# Binder Edits Against a DUF4252 Domain-Containing Protein

The target is a DUF4252 domain-containing protein from Chitinophagaceae.

Target sequence: MKSFSLTSIFLLVLFTASFGQVKDAAANLKQQAANMGKALISGDLKTFVLYTYPSIVKSMGGAPKMIEVVKKGIDEMKEKGINFEKVTFGEPAQMVMYGKEWQTTIAQHIEIKMPEGILQNTSTLIAISSDNGVNWTFVDASGKDITSLRKILPNLNPAIKIPPRQRPVLKS

Starting binder, the first reference: MIKKEIKKFVREFLEQFSKNSKNGNIKDVVKEVKAFFAFFFSGLFSSEDELDEIMEELKEELEE

Structure prediction before any mutation:
């Protein structure tokens, strides 16, 4: 059993509290990404828009317009025999900060059932929280360079790494 | 990945959006469909240029 001085106990508590905050933030991120994926599959576009980064929602004409466009798109795909079959996520990358924003990336793995087969793709999402990792919103950044992304996301930390674009695959 | 299959997918989507457009303006419909794919499904395309290319080809085909 290890002994701790009062100073060591104080430092340990501060360290573990900070570590717990980051761990909780990553767990929240992954859960909220999963919630967004489920919302997309089930057609719950109100929830899907809630997880969309606000400037994207604005650029699409606001939440009511975005819900209309995305819902129309999902419904049309379904009528053509195209369905999101699986949406899963990797682990969040290391978090970085810009001002009060916590920022990272997470891989999104999508399988789309089509009449021709199963379309498989891996995207890179940027995840952003303005409340210390409690709530997260997402932007698909697959294959974009950081300079182009900063035109849309001016607060994006330049240390954010976007992996090279992965080729989608159609499996018959 | 095969551009032809992705283009077919986008065309079907665009045609249905076009039929449901309030003002029927092809430029606005193309803009909306492009934004949808760019912001939510950009990973389906081999490059950003491929999406732009497909949307321009489809716009020209629908304007004929």
């Amino acid at each position: 059993m290890k002994s701790f001085s009062l100073t060591s106990i104080f430092l340990l508590v501060l360290f573990t509290a900070s570590f717990g905050q980051v761990k909780d933030a990553a767990a929240n991120l992954k859960q909220q990404a999963a919630n967004m994926g489920k919302a997309l599959i089930s057609g719950d576009l109100k929830t899907f828009v809630l997880y969309t980064y606000p400037s994207i929602v604005k650029s699409m004409g606001g939440a009511p317009k975005m819900i209309e466009v995305v819902k129309k798109g999902i419904d049309e795909m379904k009528e053509k025999g195209i369905n999101f079959e699986k949406v899963t996520f990797g682990e969040p990358a290391q978090m970085v900060m810009y001002g009060k924003e916590w920022q990272t990336t997470i891989a999104q793995h999508i399988e789309i059932k089509m009449p021709e087969g199963i379309l498989q793709n891996t995207s890179t999402l940027i995840a952003i929280s303005s409340d210390n990792g409690v709530n997260w919103t997402f932007v698909d950044a697959s294959g974009k360079d950081i300079t182009s992304l900063r035109k849309i996301l001016p607060n994006l930390n330049p240390a954010i790494k976007i992996p090279p674009r992965q080729r989608p695959v159609l499996k018959s | 990945m095969i551009k032809k299959e992705i283009k077919k997918f986008v065309r079907e989507f665009l045609e249905q959006f076009s039929k449901n457009s309030k003002n029927g303006n092809i430029k606005d419909v193309v803009k909306e469909v492009k934004a949808f794919f760019a912001f939510f499904f950009s990973g389906l395309f081999s490059s950003e240029d491929e999406l732009d290319e497909i949307m321009e080809e489809l716009k020209e085909e629908l304007e004929e």

Every structure here, and every change in binding, comes from computation and not from an experiment.

## Round 1: glutamate 5 to methionine, serine 42 to glycine

Made together, these two edits are predicted to strengthen binding, and the pair becomes the new reference. Position 5 is in the binder's first helix, where Glu5 lies against the target's Leu170. Met5 keeps that contact and adds Met114 and Glu116. Position 42 is in the loop after the second helix. Ser42 hydrogen-bonds to the target's Asp140 through its side chain, and its backbone bonds to Asp140 and Arg165; Gly42 keeps only the backbone bonds. A nonpolar side chain probably suits Leu170 and Met114 better than a charged one, but the round does not show how much either edit contributes.

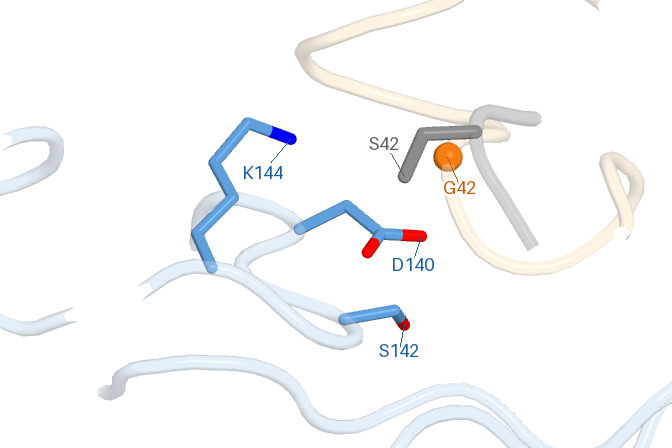
Serine 42 to glycine, with the old side chain in gray, the new one in orange and the target's Asp140, Ser142 and Lys144 in blue. These views use one predicted model apiece and draw its polar contacts as dashes; a bond that most other predictions lack is treated as absent in the text.

## Round 2: serine 47 to leucine

Computed binding goes down sharply with this edit, and the reference stays as it was. Ser47 sits in the binder's loop just before the third helix, where it makes only slight contact with the target's Arg165. For the leucine variant, the prediction gives no placement that can be trusted, so there are no new contacts to compare. The old contact is too small to explain so large a drop, and the cause stays open.

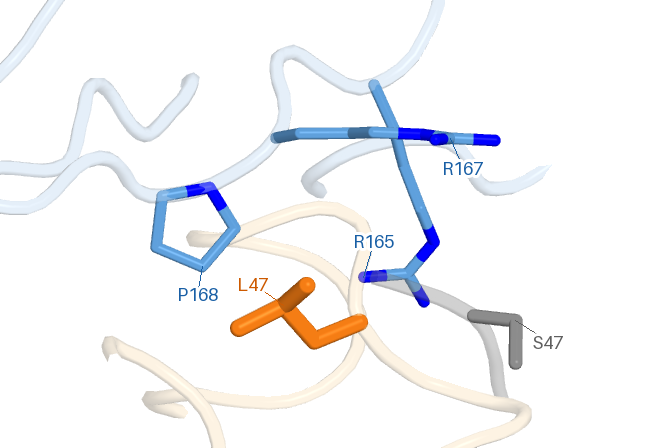
Serine 47 to leucine, with the variant laid onto the earlier design's pose and the target's Arg165, Arg167 and Pro168 drawn.

## Round 3: glutamate 12 to aspartate

This edit ranks worse in the prediction, so glutamate stays in the reference. Glu12, in the first helix, forms a salt bridge with the target's Lys80 and lies against Met77 and Lys80, although it is also close to the like-charged Glu76. Asp12 carries the same charge on a shorter side chain and keeps only a light touch on Lys80. The likely reason is reach: one carbon less seems to cost the salt bridge and the contact with Met77.

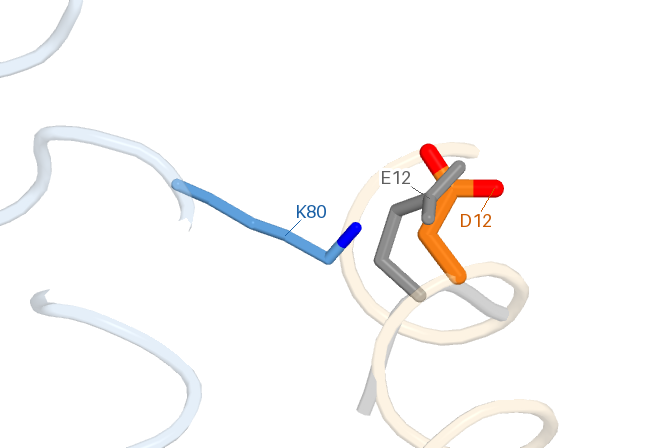
Glutamate 12 to aspartate, with the old binder laid onto the new pose and the target's Lys80 drawn.

## Round 4: serine 46 to tryptophan

The tryptophan variant comes out behind in the prediction, and the reference is unchanged. Ser46 is in the loop before the third helix, with slight contacts to the target's Arg165 and Arg167. Trp46, though far larger, gains little: it lightly meets Ser142 and Arg165. The whole binder also shifts in its predicted pose, and Ile2, at the far end of the first helix, loses its contact with Val169. A large aromatic side chain probably finds too little nonpolar surface here to repay that shift.

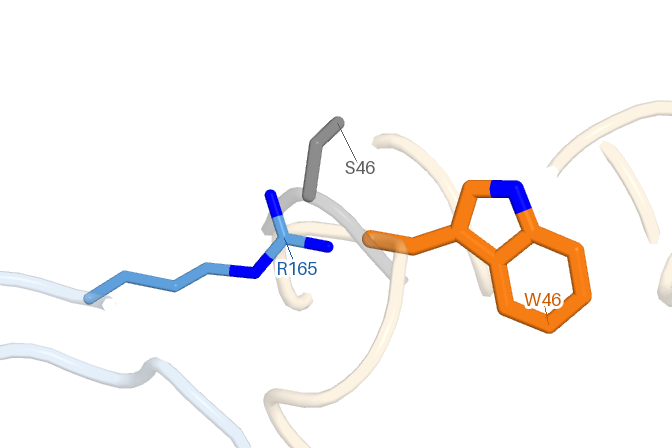
Serine 46 to tryptophan, with the old binder laid onto the new pose and the target's Arg165 drawn.

## Round 5: phenylalanine 9 to isoleucine

Predicted affinity rises by a wide margin with this edit, and Ile9 joins the reference. Position 9 is on the first helix. Phe9 lies against the target's Met77, Phe84 and Ile112; Ile9 keeps Ile112, gives up Met77 and Phe84, and gains Met114. The new side chain therefore has no more partners than the old one. A smaller, branched aliphatic group may simply fit better beside Ile112 and Met114, though the contacts alone do not account for the size of the gain.

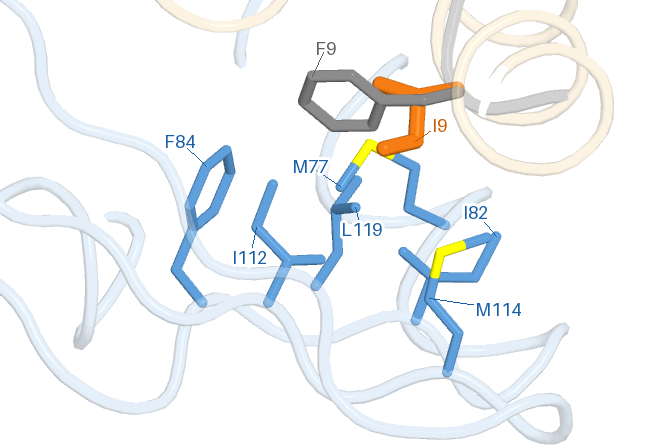
Phenylalanine 9 to isoleucine, with the target's Met77, Ile82, Phe84, Ile112, Met114 and Leu119 drawn.

## Round 6: phenylalanine 39 to leucine

Leucine at position 39 is predicted to weaken binding, and the reference keeps phenylalanine. Phe39 is on the second helix, among the target's Ile56, Met60, Val139 and Ile152, and its backbone hydrogen-bonds with the backbone of Asp140. Leu39 retains that backbone bond and the contact with Ile56 but loses the other three side chains. Leucine is just as nonpolar, so the loss more likely reflects its smaller size, which leaves part of this greasy pocket uncovered.

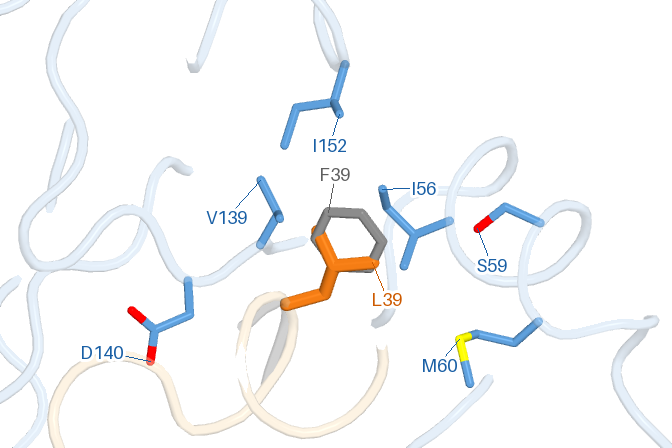
Phenylalanine 39 to leucine, with the target's Ile56, Ser59, Met60, Val139, Asp140 and Ile152 drawn.

## Round 7: leucine 44 to serine

This edit ranks far worse in the prediction and is not kept. Leu44 sits in the loop after the second helix, in light contact with the target's Ile112, Leu119, Asn121 and Pro168. Ser44 lightly touches Asn121, Arg165 and Pro168, so both aliphatic partners are gone. The predicted pose shifts too, and on the first helix Lys8 loses Met114 while Ile9 loses Ile112. A small polar side chain is probably a poor substitute for leucine beside Ile112 and Leu119.

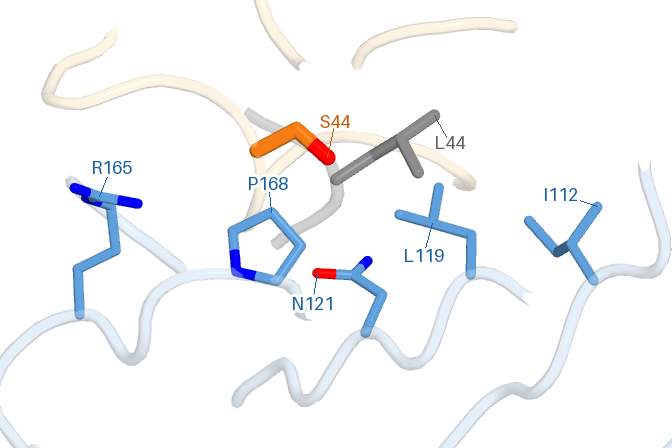
Leucine 44 to serine, with the target's Ile112, Leu119, Asn121, Arg165 and Pro168 drawn.

## Round 8: phenylalanine 36 to valine

Computed binding falls steeply with valine here, and the reference stands. Phe36, on the second helix, rests against the target's Val70. The valine variant has no reliably predicted placement, so its contacts cannot be read. Valine is also nonpolar but much smaller, and the likeliest explanation is that it covers too little of the surface around Val70.

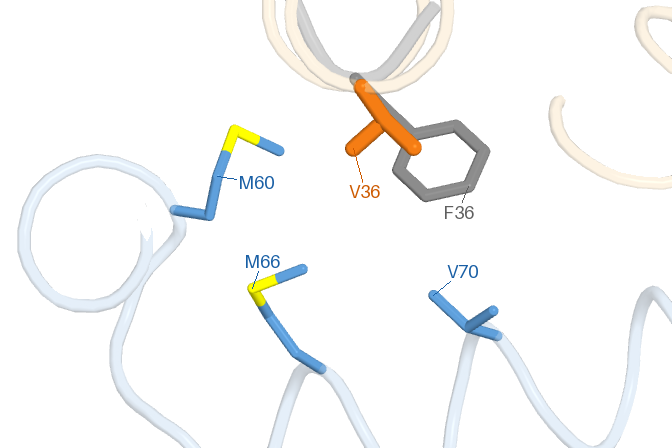
Phenylalanine 36 to valine, with the variant laid onto the earlier design's pose and the target's Met60, Met66 and Val70 drawn.

## Round 9: phenylalanine 17 to tyrosine

Tyrosine at this position is expected to reduce affinity by a large amount, and the edit is dropped. Phe17 is on the first helix, against the target's Met60 and Val69. Tyr17 stays on Val69 but loses Met60. Nearby, Phe13 also loses Ile74 and Glu12 loses Met77. The two side chains differ only by a hydroxyl group, so the added polarity is probably unwelcome between Met60 and Val69.

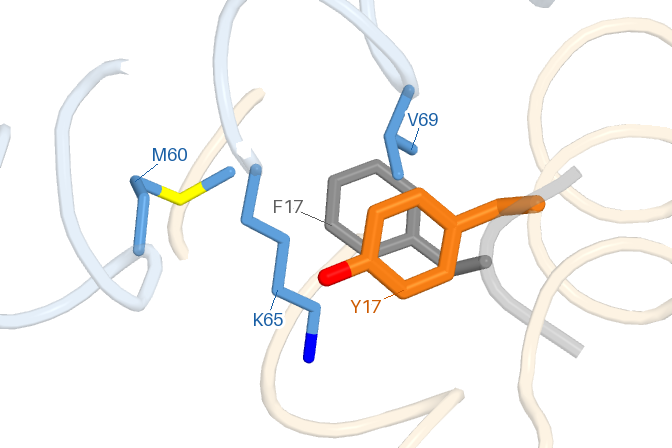
Phenylalanine 17 to tyrosine, with the target's Met60, Lys65 and Val69 drawn.

## Round 10: leucine 44 to lysine, glutamate 48 to lysine

The combined edits come out far behind in the prediction, leaving the reference as it was. Leu44, in the loop, lightly meets the target's Ile112, Leu119, Asn121 and Pro168. Glu48, at the start of the third helix, is in slight contact with Lys144 and Arg165. Neither new lysine is placed with confidence. One puts a charge beside aliphatic side chains and the other puts a positive charge near two more, so either could plausibly do harm; the round does not separate them.

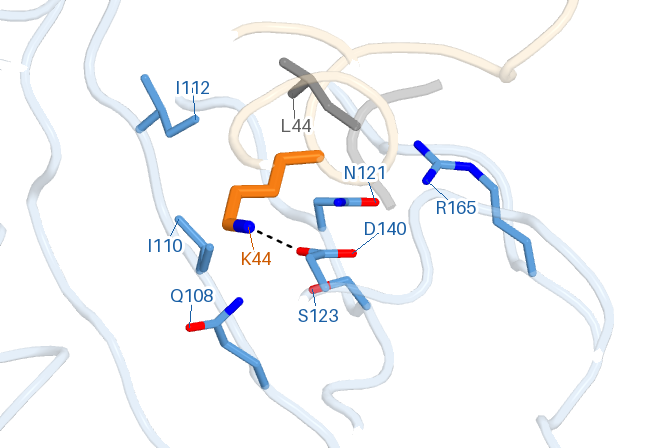
Leucine 44 to lysine, with the target's Gln108, Ile110, Ile112, Asn121, Ser123, Asp140 and Arg165 drawn.

## Round 11: alanine 38 to methionine, glutamate 48 to leucine

Together these edits leave predicted binding about where it was, and the reference is not replaced. Ala38, near the end of the second helix, slightly touches the target's Asp140 and Lys144. Met38 lies more fully against Lys144, and its backbone hydrogen-bonds to that residue. Glu48 has light contact with Lys144 and Arg165, of which Leu48 keeps only Arg165. A gain at one position may offset a loss at the other, but the paired result cannot confirm it.

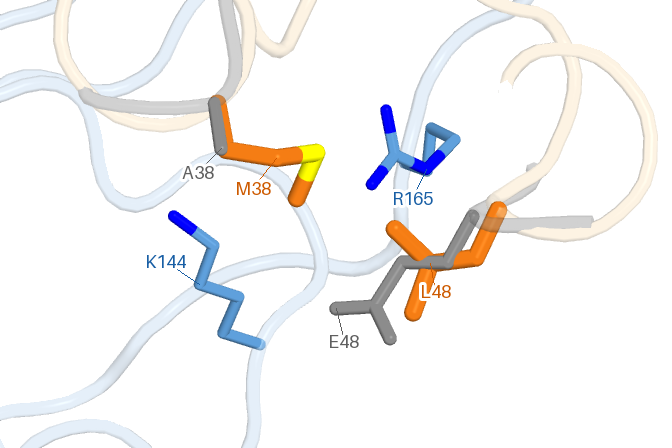
Alanine 38 to methionine and glutamate 48 to leucine, with the target's Lys144 and Arg165 drawn.

## Round 12: phenylalanine 17 to leucine

Leucine at position 17 ranks worse in the prediction, and phenylalanine remains. Phe17 spans the target's Met60 and Val69; Leu17 holds Val69 and picks up Lys72 but loses Met60. Tyrosine lost the same methionine in round 9. Leucine is nonpolar, so polarity cannot be the problem this time. Its smaller, non-aromatic side chain probably makes a weaker partner for Met60.

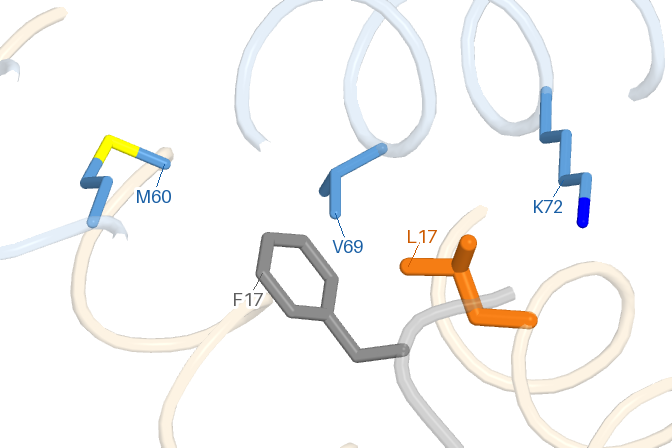
Phenylalanine 17 to leucine, with the target's Met60, Val69 and Lys72 drawn.

## Round 13: glutamine 16 to tyrosine

This edit is predicted to weaken binding greatly, so glutamine stays. Gln16, on the first helix, rests on the target's Lys72 and Gly73. Tyr16 keeps Lys72 and exchanges Gly73 for Glu76. The losses appear at its neighbors: Phe17 no longer reaches Met60, and Phe13 no longer reaches Ile74. The bulkier side chain may be displacing those two phenylalanines from better contacts.

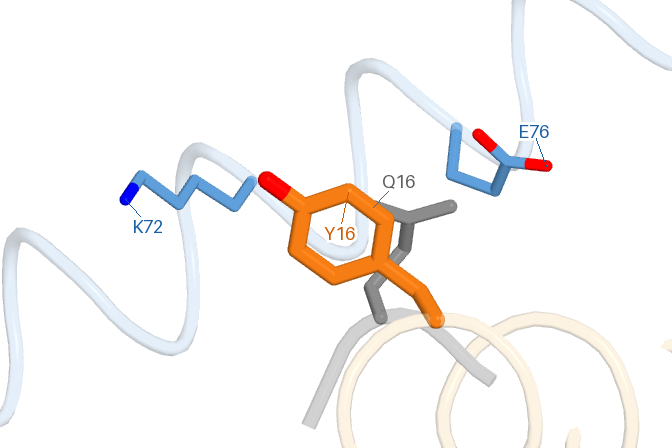
Glutamine 16 to tyrosine, with the old binder laid onto the new pose and the target's Lys72 and Glu76 drawn.

## Round 14: isoleucine 2 to lysine

Lysine at position 2 comes out ahead in the prediction and becomes part of the reference. Ile2, near the start of the first helix, lies against the target's Leu119, Pro168, Val169 and Leu170. Lys2 still rests on Val169 and Leu170, and its side chain hydrogen-bonds to the backbone of Pro168. It gives up Leu119 and sits near the like-charged Arg167. The new hydrogen bond probably outweighs those costs, while lysine's long carbon chain can still serve the nonpolar neighbors.

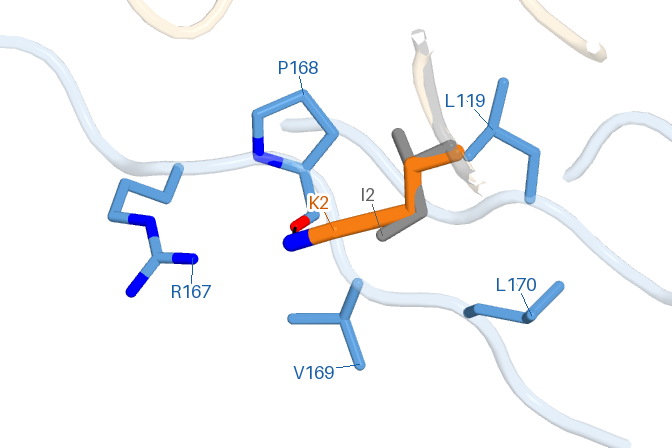
Isoleucine 2 to lysine, with the target's Leu119, Arg167, Pro168, Val169 and Leu170 drawn.

## Round 15: phenylalanine 13 to leucine

Computed binding goes down with this edit, and the reference keeps Phe13. That residue is on the first helix, against the target's Val70, Gly73, Ile74 and Met77. Leu13 retains all of these except Ile74. The smaller side chain probably fills the space less completely, in keeping with the lost contact.

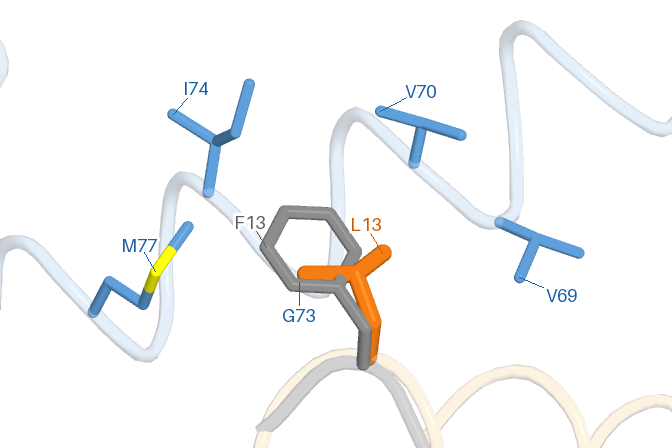
Phenylalanine 13 to leucine, with the target's Val69, Val70, Gly73, Ile74 and Met77 drawn.

## Round 16: alanine 38 to leucine, glycine 43 to serine

As a pair, these edits rank far worse in the prediction, and neither is kept. Ala38 has slight contacts with the target's Asp140 and Lys144; Leu38 gains a backbone hydrogen bond to Lys144. Gly43, in the loop, has a backbone hydrogen bond to Ser123. Ser43 loses it, though its side chain bonds to Asn121 and to the backbone of Thr122. With hydrogen bonds gained as well as lost, the contacts do not explain the size of the drop, nor which edit causes it.

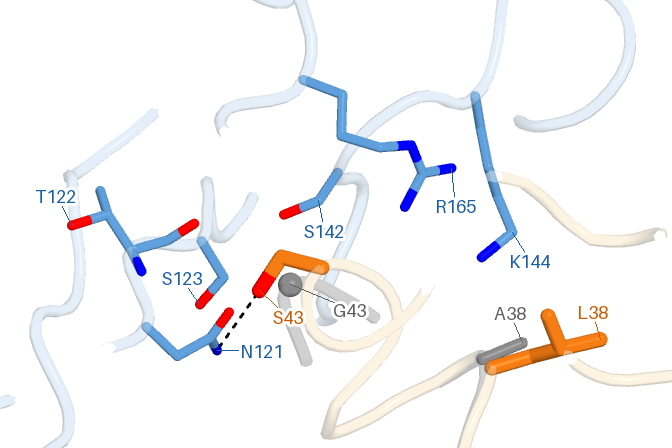
Glycine 43 to serine and alanine 38 to leucine, with the target's Asn121, Thr122, Ser123, Ser142, Lys144 and Arg165 drawn.

## Round 17: lysine 8 to arginine

Arginine here makes essentially no difference to predicted binding, and the reference keeps lysine. Lys8, on the first helix, lies against the target's Met114 and forms a salt bridge with Glu116. Arg8 does both as well. Since the two side chains are both long and positively charged, their near-equal result is what simple charge pairing would suggest.

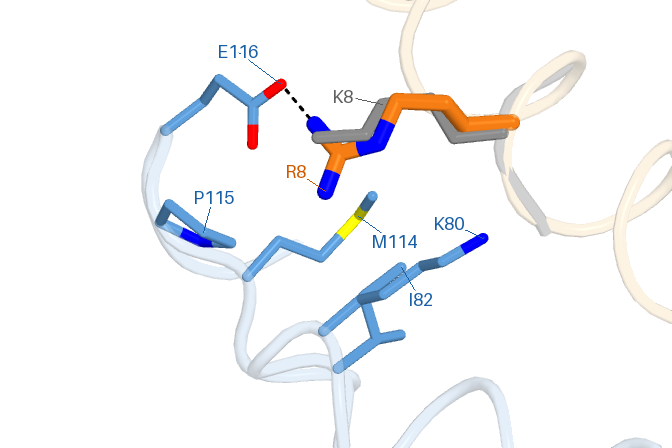
Lysine 8 to arginine, with the target's Lys80, Ile82, Met114, Pro115 and Glu116 drawn.

## The final design

The best design overall is the one reached in round 14. It carries Lys2, Met5, Ile9 and Gly42, and it ranks far better than the starting binder in the prediction.

Final binder: MKKKMIKKIVREFLEQFSKNSKNGNIKDVVKEVKAFFAFFFGGLFSSEDELDEIMEELKEELEE

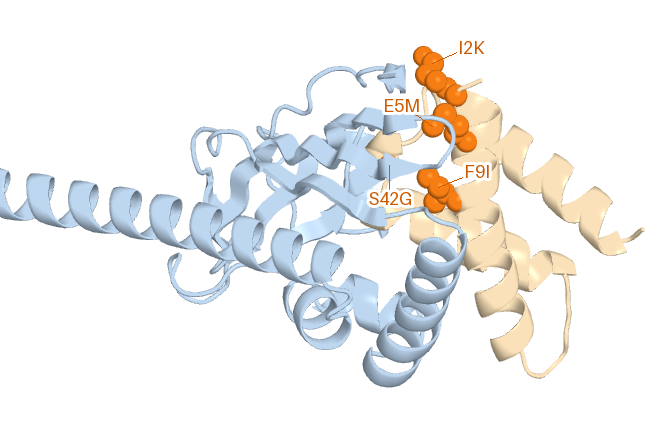
The whole final complex, with the target in pale blue, the binder in pale orange and the side chains that differ from the start shown as orange spheres.

## What this target wants from a binder

The predictions favor a broad nonpolar face built from the binder's first two helices. Phenylalanine does best of the residues tried at 13, 17, 36 and 39, where it meets target residues such as Ile74, Met60, Val70 and Ile56. Smaller nonpolar side chains rank lower at all four, and at 17 so does tyrosine. Aromatic bulk is not favored everywhere, though: isoleucine is far ahead of phenylalanine at 9, near Ile112 and Met114, and tyrosine does badly at 16.

Around that face, charge and reach matter. Position 8 favors a long positive side chain facing Glu116, and lysine and arginine serve about equally. Position 12 favors glutamate, long enough to pair with Lys80. At position 2, lysine can combine nonpolar contact with a hydrogen bond to the backbone of Pro168. Methionine at 5 looks suitable beside Leu170 and Met114, but it was tried only alongside glycine 42.

In the loop, leucine at 44 is favored over serine, and lysine there also fared badly, though in a pair. The predictions advise against leucine at 47 and tryptophan at 46. Glycine 43 is best left alone for now, since serine was tried only together with leucine 38. Glutamate 48 suits the positive Lys144 and Arg165, but it may not be essential: its change to leucine, paired with methionine 38, made little difference.